The target is a bacterial HepT family RNase toxin from a type VII toxin-antitoxin system.

Target sequence: MKRVLLNKIESIERCVKRIDDIYEGDIEKLNDYLYQDAIVLNIQRACQQSIDLSMYLCSKLGLGIPKDSRDSFRLLKSKGILTENTSNLMEKMVGFRNVVIHEYQDVELEVIKFIVKKGSKDFLTYTREILSYLKNLEEKEN

Starting minibinder sequence: QRRRRRERAIIELAAILLYFLGMSGDDDAEAREAIRAAIRLLERYADQGDPEVRELLEELRRMLR

Folding the sequences together gives this model.
């Protein structure tokens, strides 16, 4: 369990670092389709890894079967693993991913930039709360 | 069909934007540009009388004042 969770956390954090590098390096690069595609790809990957991690935890802890990917965050919140704020923000980022994947060419770039800039930090809050949970588990096992 | 799928997606996107704006309280140039962009997206669908589009437009326009 711990190794699987740590591997997924590391993958999520790598995706966020790539997004941050794009924004911190040169904001005008976001007018280039290559960099836009890179942001969308890394958002998709971070979302999917977070969903997979949350689904895995729900299974391992016997929290029931999530109704959908967003429900996995709500179940972790109900167990006190995620804060309400983090659960809500993760649901919004999954919703954003779903919109962008299907309607990318119809979405205004400035809306995408704002949501990504504000929301990418939420993946790190999510991984931090999962790590805190893992540390609590290690203390109980000892 | 395709237009309805796009309308639902734009409604969701605008709601997500409003959520992040409410959380941060940002009203800087980047926030205002995102709000204006979301208004442009929603205005494409305002002619159909959808109350959800109207409500989102009213909220976004209020934030620009």

All structures and binding effects described here came from computation, and none was measured.

The first candidate made L13A/Y19I/L21M in the binder's first helix. L13 had nestled among target F96, V99, V107, V111 and I115, while Y19 met target L89 and K92, and L21 met F114. Compared with the starting sequence, this binder showed a large loss of predicted affinity. It could not be placed reliably on the target, possibly because alanine left a hydrophobic hollow unfilled.

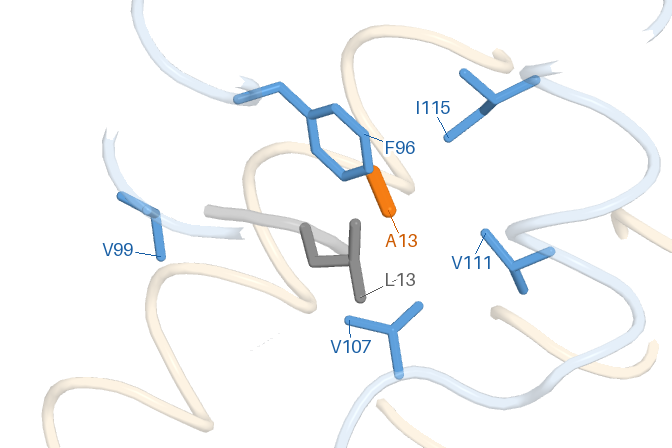
L13A beside target F96, V99 and V111, with old side chains gray, new ones orange and target residues blue. In every panel, a dashed line is a polar contact in that particular model; the text counts only contacts that most of the models share.

Next came I16F/E33I/A38R. I16 had lain against target K92, G95, F96 and I115; in the second helix, E33 touched target E110 and A38 grazed V111. Once these changes were made, the modelled interaction was severely undermined. No dependable bound structure emerged to show which was responsible.

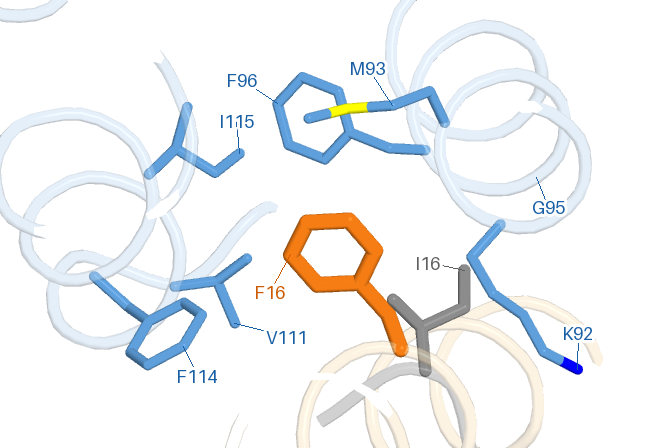
I16F among target K92, G95, F96 and I115.

In L17F/M23R/E30F, the outgoing leucine had contacted target F114 and I115, the methionine had brushed N85, and the glutamate had formed a salt bridge with K117. This variant's predicted binding was stronger than that of the starting sequence. F17 lay against target V111 and F114, while R23 paired with target D122 and hydrogen-bonded to the K118 backbone. F30 gave up the salt bridge to rest on target I27, K113, F114 and K117. Aromatic cover around F114 and the new charge pair could both have helped. This candidate became the parent sequence, the basis for further changes.

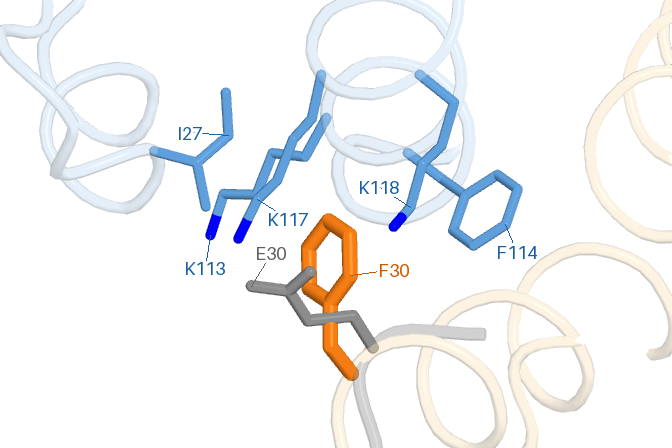
E30F beside target I27, K113, F114 and K117.

F20L/E33A/L41E altered F20, which spanned target K92, M93, I115, K118 and G119, along with E33, near the like-charged target E110, and L41, against target E108. Relative to the parent sequence, predicted affinity fell steeply. The binding mode was uncertain, though a glutamate beside target E108 may have been repelled.

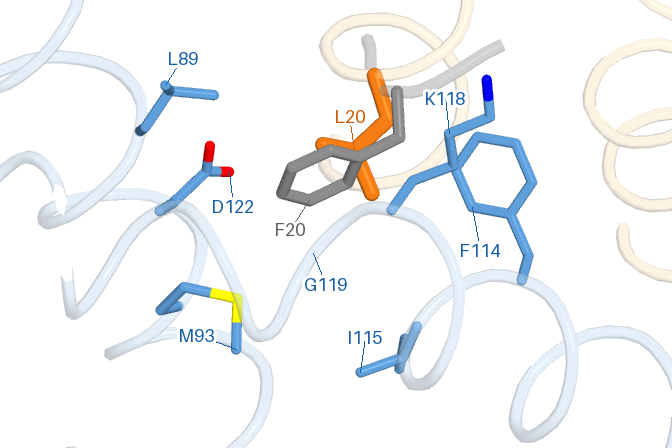
F20L near target M93, I115, K118 and G119.

L13V/Y19M/R23K involved L13 in its hydrophobic hollow, Y19 against target N88, L89 and K92, and R23 at target K118 and D122. With these changes, the computed interaction was greatly weakened. V13 no longer reached target F96 or V111, and M19 lost N88. K23 kept the salt bridge and touched target L89 but lost the backbone hydrogen bond. Although the residues were similar in kind, their reach and shape probably mattered.

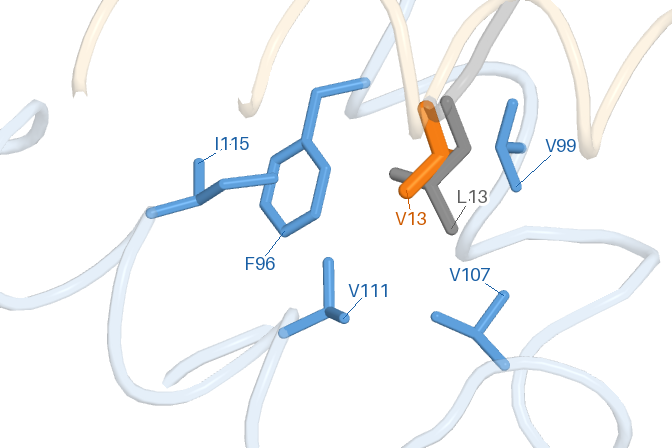
L13V among target F96, V99, V107, V111 and I115.

The next candidate was A9H/I16Y/F20L. A9 had touched target V99, I16 had met K92, G95 and F96, and F20 had covered the patch around M93 and I115. Its binding was predicted to be stronger than that of the parent sequence. H9 reached target N98 and H102 and hydrogen-bonded to E103. Y16 lay against target K92, M93, F96 and I115 and hydrogen-bonded to D122, while L20 kept I115, K118 and G119. Since F20L had also appeared in a much poorer candidate, its value may depend on its neighbors: here it plausibly made room for the tyrosine one helical turn away. All three changes joined the parent sequence.

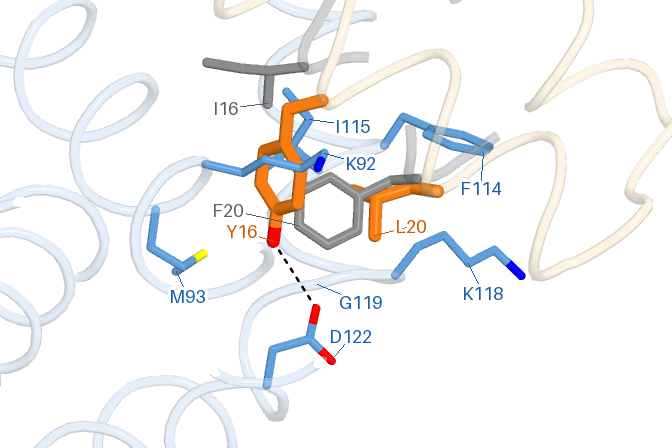
F20L and I16Y beside target M93, I115 and D122.

R2E/Y19F/D27T changed two binder residues without lasting target contacts, plus Y19, which leaned on target L89 and K92. The resulting binder showed essentially no change in predicted affinity. F19 kept both contacts and the other two positions stayed free, suggesting that the hydroxyl of Y19 mattered little. The parent sequence was retained.

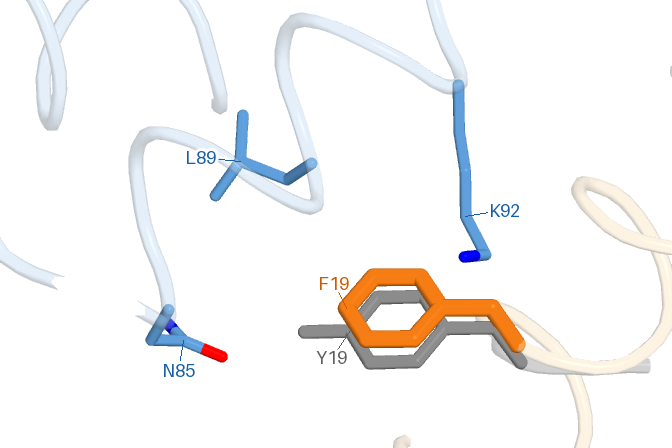
Y19F beside target N85, L89 and K92.

Before I10T/E12R/L20F, I10 had skimmed target E103 and V107, E12 had paired with R70, and L20 had sat against I115, K118 and G119. After these changes, the modelled interaction was far weaker. The binder sat differently, with T10 on target V99 and I101, F20 on N88, L89 and K92, and R12 without a partner. Repulsion from target R70, or crowding between binder F20 and Y16, could have displaced it.

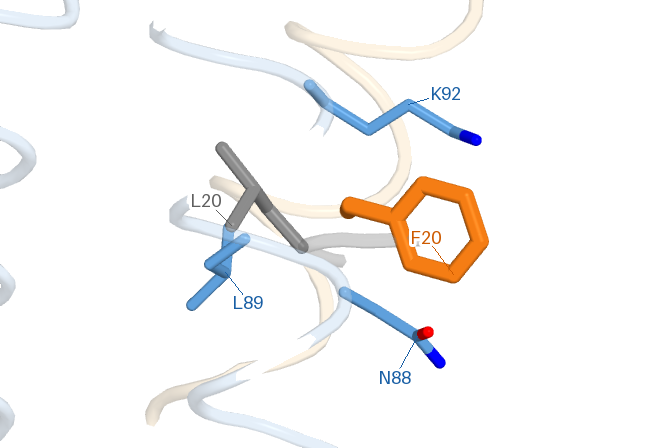
L20F near target N88, L89 and K92, with the old binder laid onto the new pose.

H9K/F17M/A34W replaced the histidine bonded to target E103 and two residues touching target F114. Predicted binding of this variant was much weaker than that of the parent sequence. W34 hydrogen-bonded to target E110 and spread over F114, K117 and K118, and M17 met V111 and F114. However, K9 made only glancing contacts, and binder L13, Y16 and Y19 each lost a partner. The bulky tryptophan may have gained its contacts at the first helix's expense.

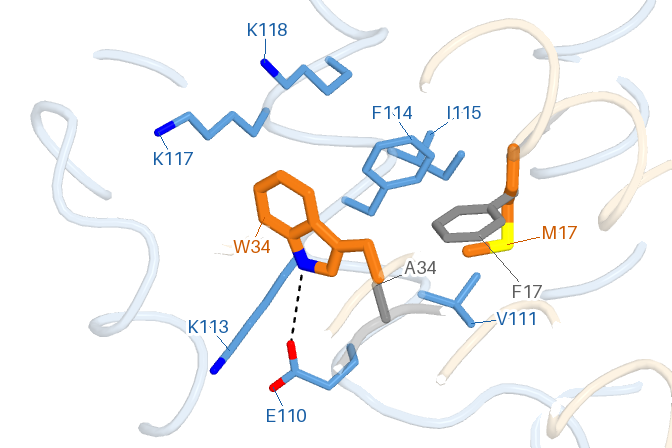
A34W and F17M around target E110, V111, F114 and K117.

F30V/E33L/L41R lay wholly in the second helix, where F30 covered target I27, K113, F114 and K117, E33 grazed E110, and L41 brushed D106 and V107. Against the parent sequence, the candidate lost much of its computed affinity. No reliable complex was obtained, but valine was probably too small to replace the ring.

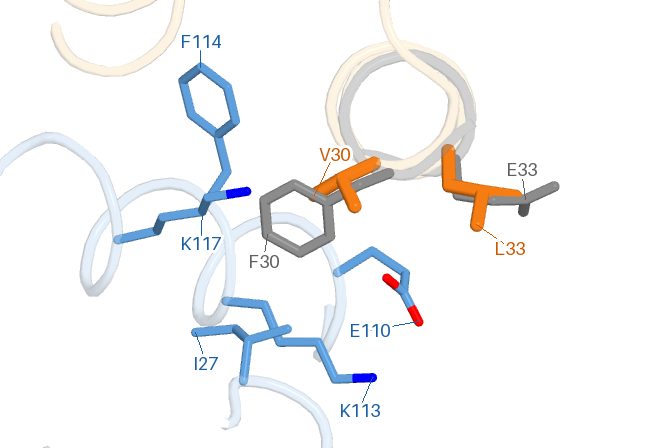
F30V and E33L near target I27, E110, F114 and K117.

F17Y/A31V/A37V enlarged three side chains: F17 had rested on target F114, A31 had just reached it, and A37 had touched E108. Once they were enlarged, the predicted interaction deteriorated sharply. The binder's placement was unresolved; a buried hydroxyl or crowding by the valines might explain the loss.

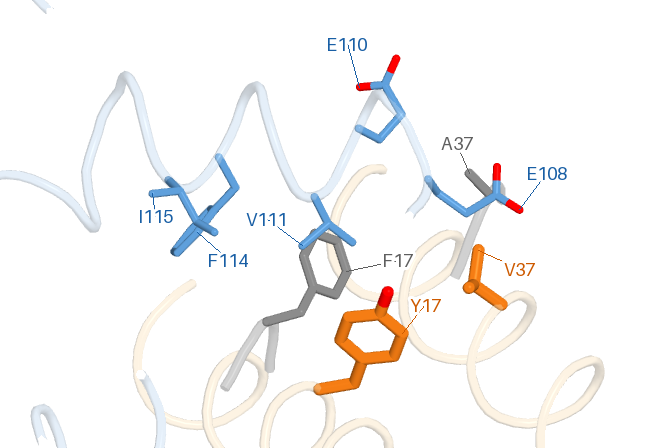
F17Y and A37V near target E108, V111 and F114.

E12K/Y16F/E33Q changed the salt-bridge partner of target R70, the tyrosine bonded to target D122, and a glutamate at the edge of target E110. This variant's modelled binding was far below that of the parent sequence, with no trustworthy bound arrangement. Lysine would face a like charge and phenylalanine cannot donate the hydrogen bond, so either could have contributed.

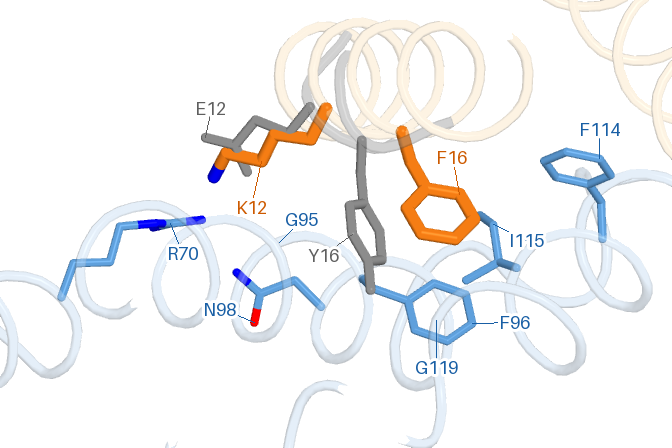
Y16F and E12K near target R70, F96 and I115, with the variant laid onto the earlier design's pose.

E12D/E33D/L41Y shortened the glutamates at target R70 and E110 and replaced the leucine that skimmed D106 and V107. The binder showed lower predicted affinity than the parent sequence. D12 kept the salt bridge, D33 remained peripheral, and Y41 settled against target D106 and V107. Binder H9, however, lost target H102 and E103, including its hydrogen bond, perhaps because the shorter acid or the added ring nudged the helix.

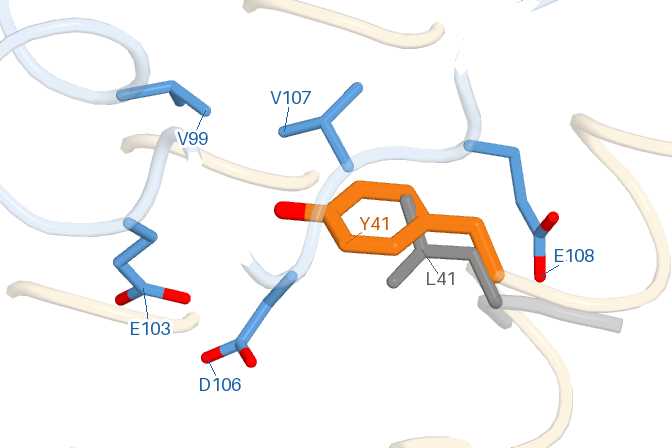
L41Y beside target D106, V107 and E108.

In E12Y/S24D/D26S, E12 had paired with target R70, S24 had lightly touched F114 and K118, and the loop residue D26 had paired with K118. With these changes, the computed interaction was badly undermined. No clear binding mode remained, and removing both salt-bridging acids was a plausible cause.

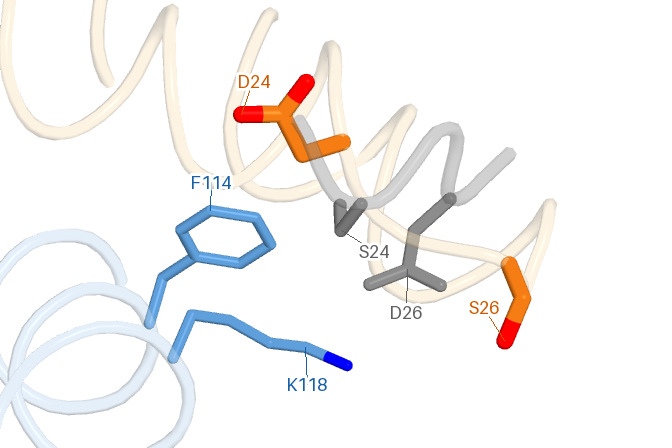
S24D and D26S near target F114 and K118, with the variant laid onto the earlier design's pose.

F17V/L20S/R40T shrank F17 on target F114, L20 on I115, K118 and G119, and R40, which paired with E108. Its predicted binding was much weaker than that of the parent sequence. The binder shifted: V17 and S20 touched only target F114, T40 met V107, and H9 lost H102 and E103. The smaller side chains probably could not hold the helices in place.

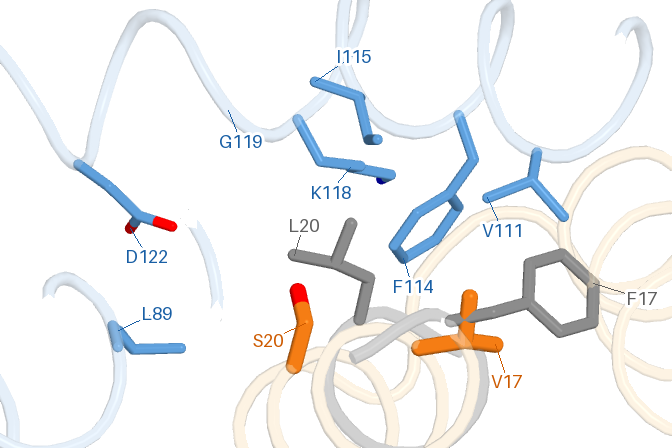
L20S and F17V near target F114, I115 and K118.

L20Y/R23Q/R40H altered L20, beside target I115 and G119, and the arginines paired with target D122 and E108. Compared with the parent sequence, expected affinity dropped greatly. The complex could not be modelled with confidence, but both charge pairs were likely lost, and Y20 may have crowded binder Y16.

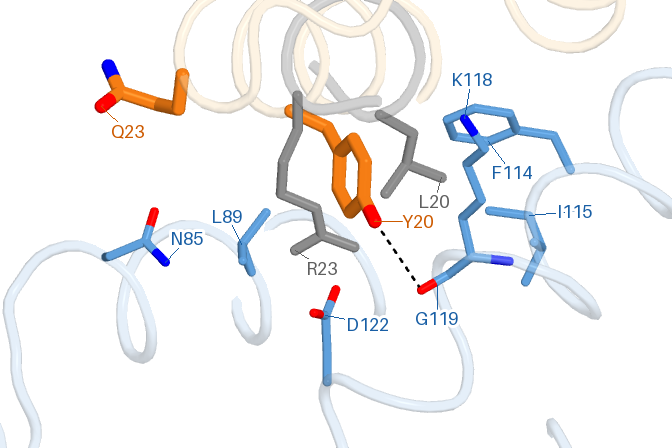
L20Y and R23Q near target I115, K118 and D122.

The best design overall carried A9H/I16Y/L17F/F20L/M23R/E30F. It had a confidently modelled interface and was predicted to bind far better than the starting sequence.

Final sequence: QRRRRRERHIIELAAYFLYLLGRSGDDDAFAREAIRAAIRLLERYADQGDPEVRELLEELRRMLR

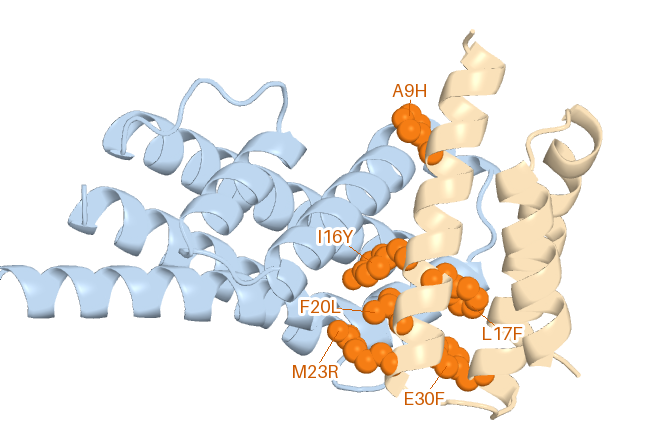
The final complex, with the target pale blue, the binder pale orange and side chains that differ from the start as orange spheres.

Because changes came in groups, the preferences at single positions remain inferences. The predictions favored a hydrophobic center: leucine at binder position 13 filling the hollow around target F96, V99 and V111, phenylalanines at 17 and 30 against target F114, and tyrosine at 16, reaching target D122, paired with leucine at 20. Either tyrosine or phenylalanine suited position 19.

Around that center, they favored matched polar partners: binder H9 for target E103, E12 for R70, R23 for D122 and the K118 backbone, D26 for K118, and R40 for E108. They argued against shrinking 13, 17, 20 or 30, putting a positive charge at 12, placing a second ring at 20 beside Y16, and adding bulk at the alanines of the second helix.